The target is dCTP deaminase from Hyphomicrobiales.

Target sequence: MIISSNDLRARFERDADDPKKICLVPGISDDNGNFDQSTGVDLRLGRWFLTLRQSRVSKLPLKQSYESLDKFARSGREYFVPFGKSFILHPGRFVLGITLEWMRLPSDVAAYVTGKSSLGRSGLIIETASGIQSGFSGCLALEMTNVGEIPLEIYPGMKICQLFFHATSDESVYDGSFGGTRKPRLRPISPDSILESLREKQSPAAPLLRF

Starting binder sequence: DEDYYEEDKEILKEFKEILKKAKTSTDPKEIINAILLMLALAIQINGKDNSKEVYDDIKKLLKKKSGEFKSDQRVKKFLDRLRFNLLELEKIFQ

The two are predicted to dock like this:
């Protein structure tokens, strides 16, 4: 169930030490100090960007490869864009951004991110992690792609996406591997023993898994 | 690490300019917006000593402005919310 209106306001207004509080800082609100009365909460674009540059590696394996991913991320280019300046996202390019806001979700609240339709119509697609797990803390990474044909000028501080909060039926604890994240970072791909088993069984001698 | 430390210099410069303007402002909206922006900049500081400096500066400004606007309940409510946000950031980043 989406948490909205007075219920959402109550979650934001809890004491700092309340485990049920939704924290959103700096909490940039309307001129009257209120959050929007809508179901979604706007988030603003931060100032750090990470471009994924082509490396000397011919391909990026999307499996557990901490050393390769780390080397690729280190060869990426970080940009810090001051307020009042802009980042140019060229057609067909991908960039990792981050939200300006820092957040903390209680163990009973998850969230989903969506782009803004006006930005999508200009060719800017926001493809963040589809869900934000309960107990998450940090700034939200933004996977941004220009699918249009014209370079896009994007500005730190602009409203960039919307966040919808959902009450969960059970409580969970976020691992916190990216807890307190303030810059965009590549996430290591977790070990997947099932994938490794399937790759081994694709040989001509073992075409099927046993249950 | 040197790249993070160098960006702290730029962030601190921006922070100090905003703080300077906010100290002399009499417009509650301008002051509130300045403090919101200062909180956003504080989140981006990497150095521990720099982080402590900016949080202490925000605390001092909030105390000063709370005194200046003590009879304005709307502004007081807003400044209390910003103080609350500062306390949350301190627990997380210090």
């Amino acid at each position: 169930m989406i948490i909205s209106s007075n219920d959402l306001r109550a979650r934001f207004e809890r004491d700092a030490d309340d485990p049920k509080k939704i924290c959103l800082v700096p909490g940039i609100s309307d001129d009257n100090g209120n959050f929007d009365q809508s179901t979604g909460v706007d988030l603003r674009l931060g100032r750090w960007f990470l471009t994924l540059r082509q490396s000397r590696v011919s391909k990026l394996p999307l499996k557990q490869s901490y050393e390769s991913l780390d080397k690729f991320a280190r060869s990426g280019r970080e940009y810090f864009v001051p307020f009042g300046k802009s980042f140019i996202l060229h057609p067909g390019r991908f960039v990792l951004g981050i939200t300006l806001e820092w957040m903390r979700l209680p163990s009973d609240v998850a969230a989903y991110v969506t782009g803004k339709s006006s930005l999508g119509r200009s060719g800017l697609i926001i493809e963040t992690a589809s869900g934000i797990q309960s107990g998450f803390s940090g700034c939200l990474a933004l996977e941004m792609t220009n699918v249009g044909e014209i370079p896009l000028e994007i500005y730190p501080g602009m409203k960039i996406c919307q966040l919808f909060f959902h009450a969960t039926s059970d409580e969970s604890v976020y691992d916190g591997s990216f807890g307190g994240t303030r810059k965009p970072r590549l996430r290591p791909i977790s070990p997947d023993s099932i994938l490794e088993s399937l790759r081994e069984k694709q040989s001509p001698a073992a075409p099927l898994l046993r249950f | 690490d040197e790249d993070y430390y160098e960006e702290d210099k730029e962030i601190l410069k921006e922070f100090k300019e905003i703080l300077k303007k906010a100290k002399t402002s009499t417009d509650p909206k301008e002051i509130i917006n300045a403090i919101l922006l200062m909180l956003a900049l504080a989140i981006q500081i990497n150095g521990k000593d720099n982080s402590k400096e900016v949080y202490d500066d925000i605390k001092k400004l909030l105390k000063k402005k709370s005194g200046e606007f003590k009879s304005d309940q709307r502004v007081k409510k807003f400044l209390d919310r910003l103080r609350f946000n500062l306390l949350e950031l301190e627990k997380i980043f210090q």

Every structure and binding outcome here is predicted by modelling, not measured.

The first mutant is K29R+Q44T+N85R. In the starting binder, K29 grazes target D31, Q44 hydrogen-bonds to target R47, and N85 meets target V25 and the P26 backbone. My read on the prediction: probably no real difference in affinity. R29 has no stable partner, T44 keeps the hydrogen bond, and R85 bonds to the backbone of target P26 and G27, so the polar roles seem preserved. The start remains the parent sequence, the best design so far.

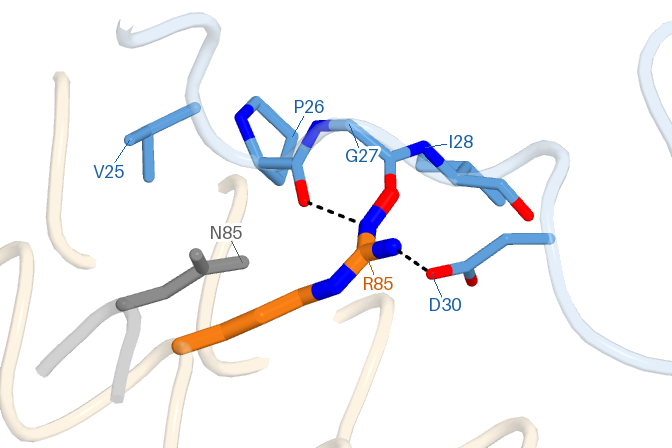
N85R beside target V25, P26 and G27, with the old side chain gray, the new one orange and target residues blue. In every panel, a dashed line is a polar contact in that particular model; the text follows the consensus of the predictions, so the two can differ.

E14L+L37Q+F84M replaces a salt bridge to target R47, a glancing contact with target F83 and packing on target D15 and A16, respectively. With these substitutions, predicted affinity falls. The mutant cannot be placed reliably on the target. Losing the charge pair is a plausible cause, though it is not isolated.

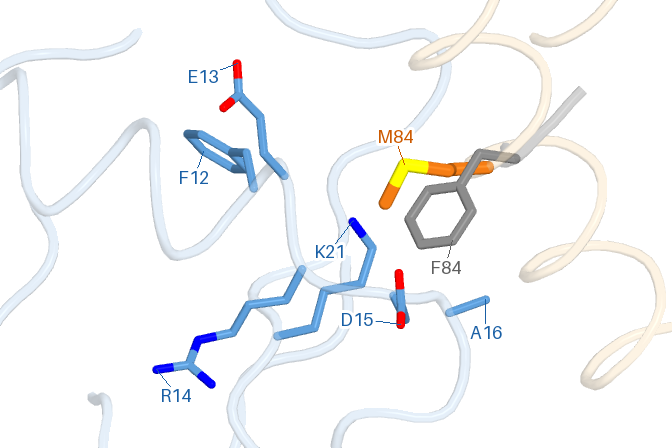
F84M near target D15, A16 and K21.

N85H changes only the helix 4 residue that rests on target V25 and bonds to the P26 backbone. It is predicted to leave the binder about as potent at binding as the parent sequence. H85 keeps the packing without the hydrogen bond, suggesting that this bond is dispensable.

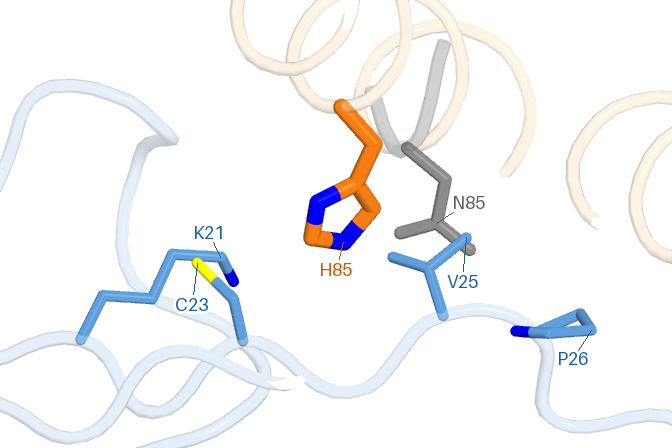
N85H beside target V25 and P26.

In A40L+L41Y+K91Y, the old alanine sits on target P26 and L100, the leucine on target F83, and the lysine brushes target D17. This mutant roughly matches the parent sequence in predicted binding. L40 keeps its partners, Y41 adds target R47, and Y91 reaches target R104. There appears to be room for larger side chains, but no net reward.

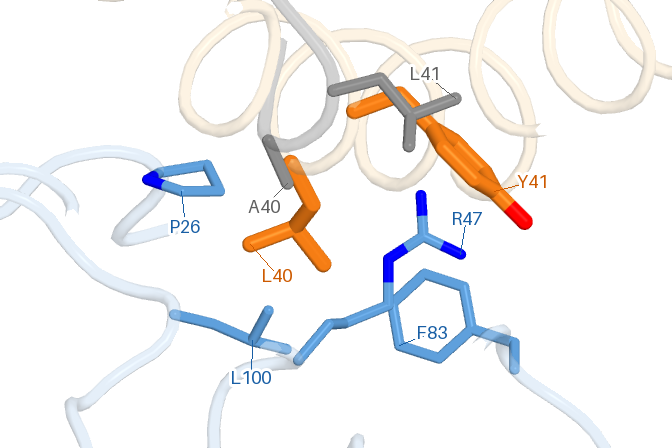
A40L+L41Y against target P26, R47, F83 and L100.

The binder is next changed by I43E, at a helix 2 residue that lies against target V25 and R182 and makes a backbone hydrogen bond with that arginine. What follows for predicted binding is impairment. No dependable complex emerges. Despite the nearby positive charge, the likely problem is the cost of burying a carboxylate against nonpolar surface.

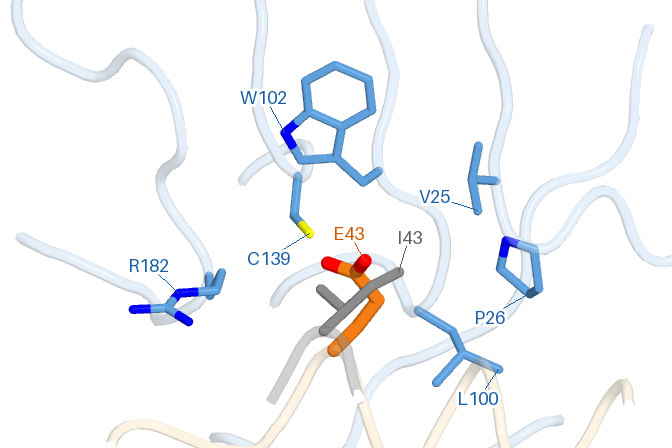
I43E laid onto the parent's pose, among target V25, W102 and R182.

L36I+I43Y+E88M alters that isoleucine again, along with L36, which touches target P26 and I28, and E88, which touches target A16 and C23 and pairs with target K21. My read: probably no real change in computed affinity. I36 keeps its partners. Y43 lies against target W102, C139 and R182 and bonds to the L100 backbone, while M88 covers target C23, V25 and W102. Losing the salt bridge, and binder Q44's hydrogen bond, may offset the added packing.

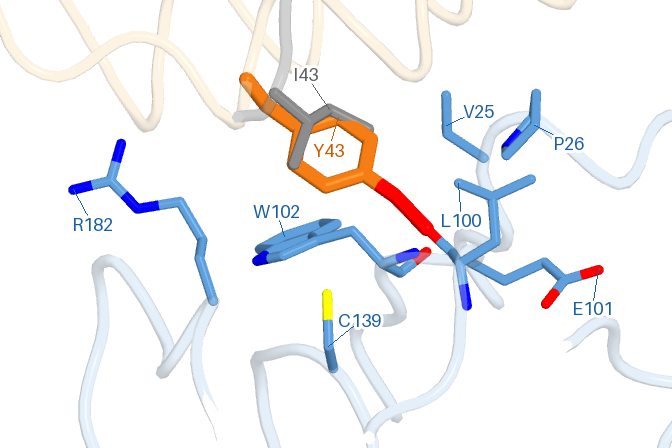
I43Y among target L100, W102, C139 and R182.

R81K replaces an arginine that forms a salt bridge with target E13 and bonds to the target G33 backbone. With R81K, predicted affinity stays about where it was. K81 only skims target S29 and F35, so the arginine's bonds seem to contribute little net binding.

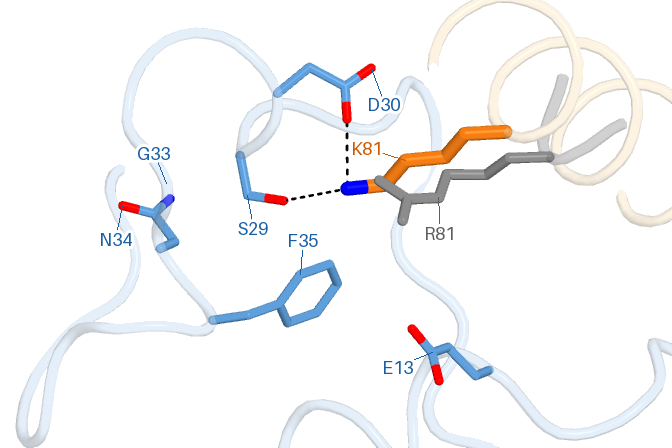
R81K near target E13, S29, G33 and F35.

R81Y+N85F puts aromatic rings in place of the polar residues facing target E13 and G33, and target V25 and P26. The prediction is a binder less potent at binding than the parent sequence, with no trustworthy pose. Since R81K and N85H each shed the polar bonds harmlessly, the bulk or hydrophobicity of the paired rings is the likelier cause.

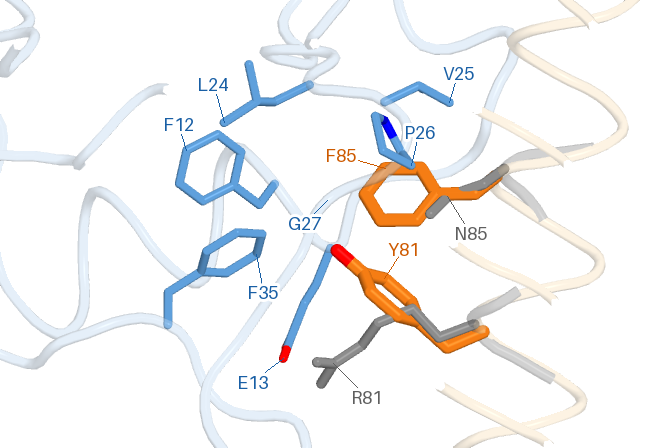
R81Y+N85F laid onto the parent's pose, near target E13, V25, P26 and F35.

In Y4W+Q44W+F84H, the original Y4 has no lasting contact, Q44 bonds to target R47, and F84 rests on target D15 and A16. The mutant is predicted to bind about as well as the parent sequence. W4 stays unengaged, W44 trades the hydrogen bond for packing on target W48, I98 and R182, and H84 loosens its hold. Gains and losses may cancel.

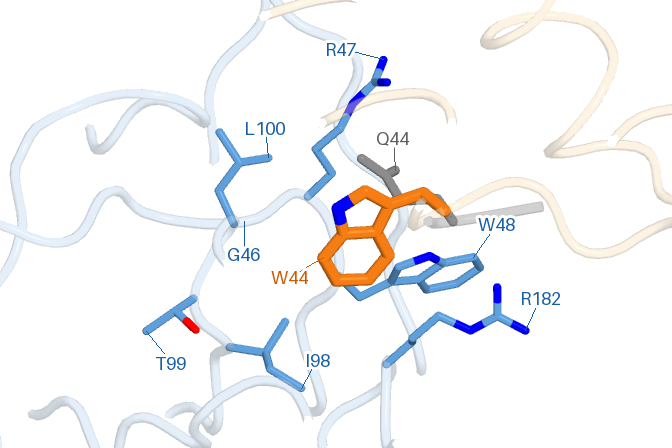
Q44W among target R47, W48, I98 and R182.

E7R reverses the charge of a helix 1 residue that leans on target W48. What follows is a large enhancement of predicted binding. R7 contacts target F80 as well as W48. Arginine's long chain and flat, cationic end suit aromatic faces, which probably explains the gain, although removing the acid may also help. This mutant becomes the parent sequence.

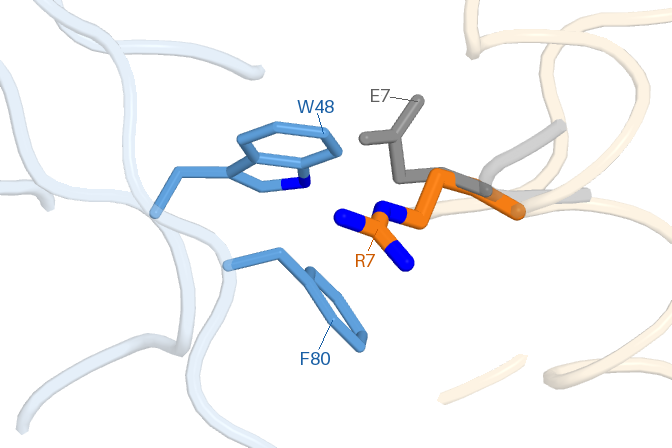
E7R beside target W48 and F80.

F84R replaces a ring that, in the new parent, touches target D15. My read on the model: probably no real difference in affinity. R84 bonds to the backbone of target E13 and R14 but comes close to target K21, where repulsion may cancel the benefit. The substitution is not kept.

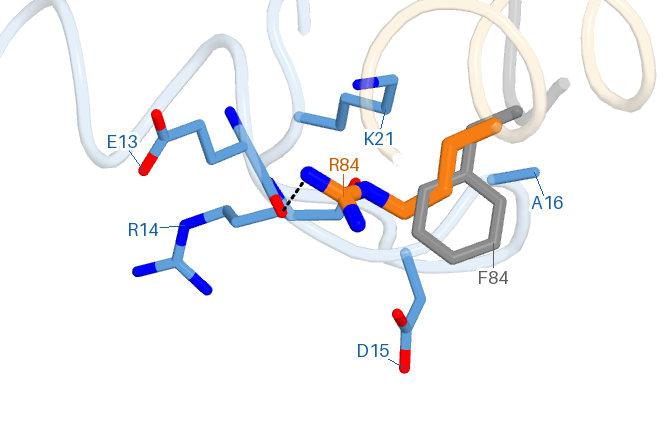
F84R near target E13, R14, D15 and K21.

R7H+I43E+I92L changes the arginine on target W48 and F80, the isoleucine now on target V25, W102 and R182, and another isoleucine on target W102. With these substitutions, predicted affinity falls sharply, and the model settles on no clear arrangement. I43E is unfavorable alone and probably contributes, as may the loss of R7, but their shares cannot be separated.

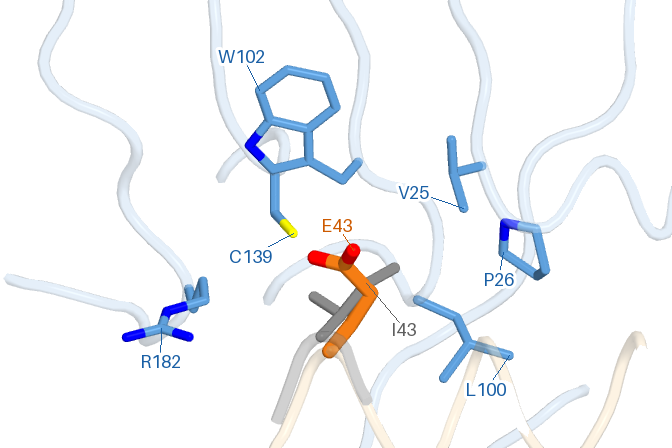
I43E laid onto the parent's pose, facing target V25, W102 and R182.

Next is Q44E+F78V+L82K. In the parent, Q44 bonds to target R47, F78 has no persistent contact, and L82 just reaches target P26. The prediction is a binder more potent at binding the target. E44 forms a salt bridge with target R47, V78 meets target G33, and K82 bonds to the target G27 backbone. Better charge pairing and a donor for the target's loop are plausible reasons, though none is tested alone. All three substitutions enter the parent sequence.

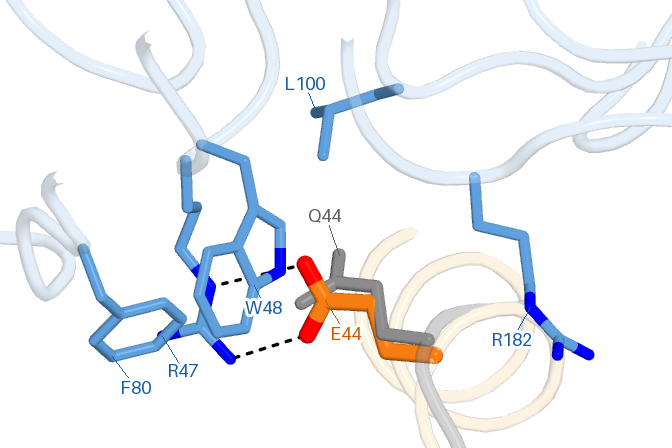
Q44E beside target R47, with W48 and R182 nearby.

L36A+I92A trims a leucine on target P26 and an isoleucine on target W102 and R104. This mutant is predicted to outbind the parent sequence. A36 keeps only slight contact, while A92 still touches target W102. Binder I45 regains a backbone hydrogen bond with target R182, K82 bonds to the target P26 backbone, and F84 regains target A16, though other contacts lapse. Smaller side chains may let the helices settle better, but the contacts give no clear explanation. Both substitutions are carried forward.

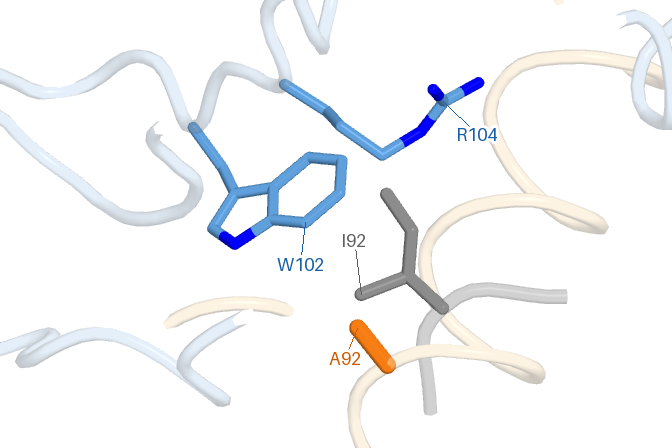
I92A beside target W102 and R104.

L39K+I43D+F93D puts charges where L39 touches target P26, I43 touches target V25, and both I43 and F93 lie against target W102 and R182. What follows for predicted binding is severe impairment, with no reliable complex to inspect. The charges probably disrupt a hydrophobic patch, in line with the result for I43E.

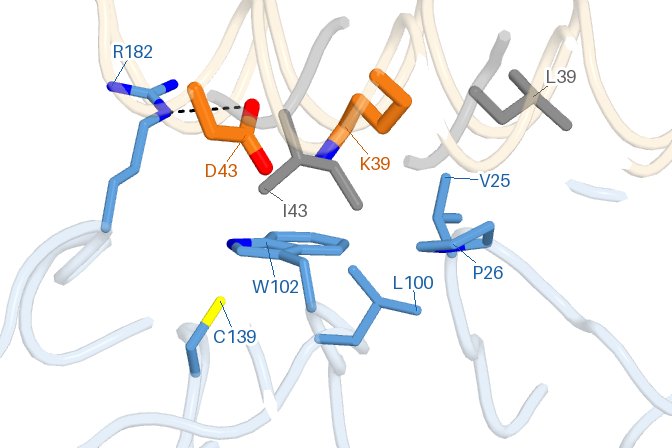
L39K+I43D near target V25, P26, W102 and R182.

In N33R+L39W+E88F, the old N33 grazes target D31, L39 rests on target P26, and E88 touches target C23 and now pairs with target R104. My read on the prediction: probably a large loss in affinity. The binder's placement is uncertain, so contacts cannot explain it. Crowding by W39 or loss of the salt bridge could contribute, although an earlier mutant tolerates E88M.

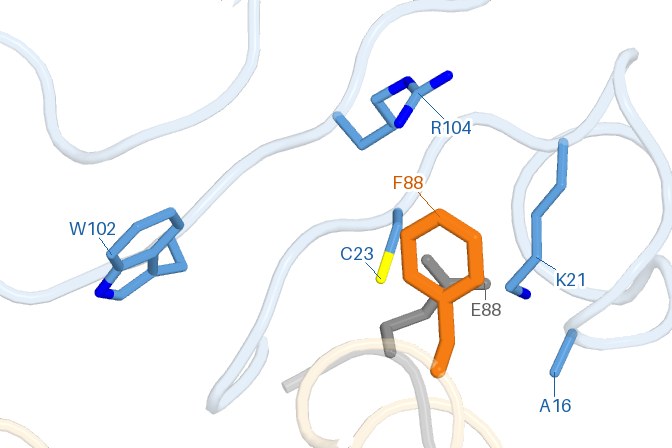
E88F among target K21, C23, W102 and R104.

The best design overall is E7R+L36A+Q44E+F78V+L82K+I92A, with a confidently modelled interface and far better predicted binding than the start.

Final binder sequence: DEDYYERDKEILKEFKEILKKAKTSTDPKEIINAIALMLALAIEINGKDNSKEVYDDIKKLLKKKSGEFKSDQRVKKVLDRKRFNLLELEKAFQ

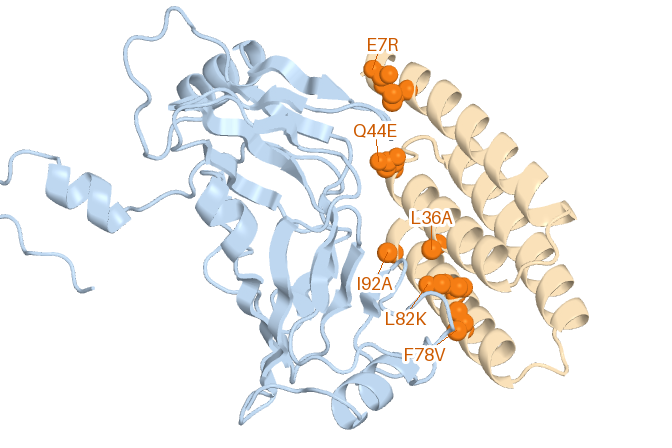
The whole final complex, with the target pale blue, the binder pale orange and side chains that differ from the start as orange spheres.

The predictions favor a hydrophobic center, with binder I43, L89 and F93 covering the patch formed by target V25, W102 and R182, and binder L39 and A40 on target P26 and L100. Arginine at binder position 7, against target W48 and F80, is the only gain traced to a single substitution. Around the center, the favored design sets E14 and E44 against target R47, E88 against target R104, and K82 against the backbone at target P26. E44, V78 and K82 are supported only as a group, and the small residues at 36 and 92 only as a pair.

The predictions argue most consistently against an acid at binder position 43, where tyrosine is tolerated in combination. They also disfavor combinations that put charge or a large ring at 39, charge at 93, leucine in place of E14, or aromatics at both 81 and 85. Added bulk at 40, 41 or 44 and new hydrogen bonds from 84 or 85 give more contacts in these mutants without improving predicted binding.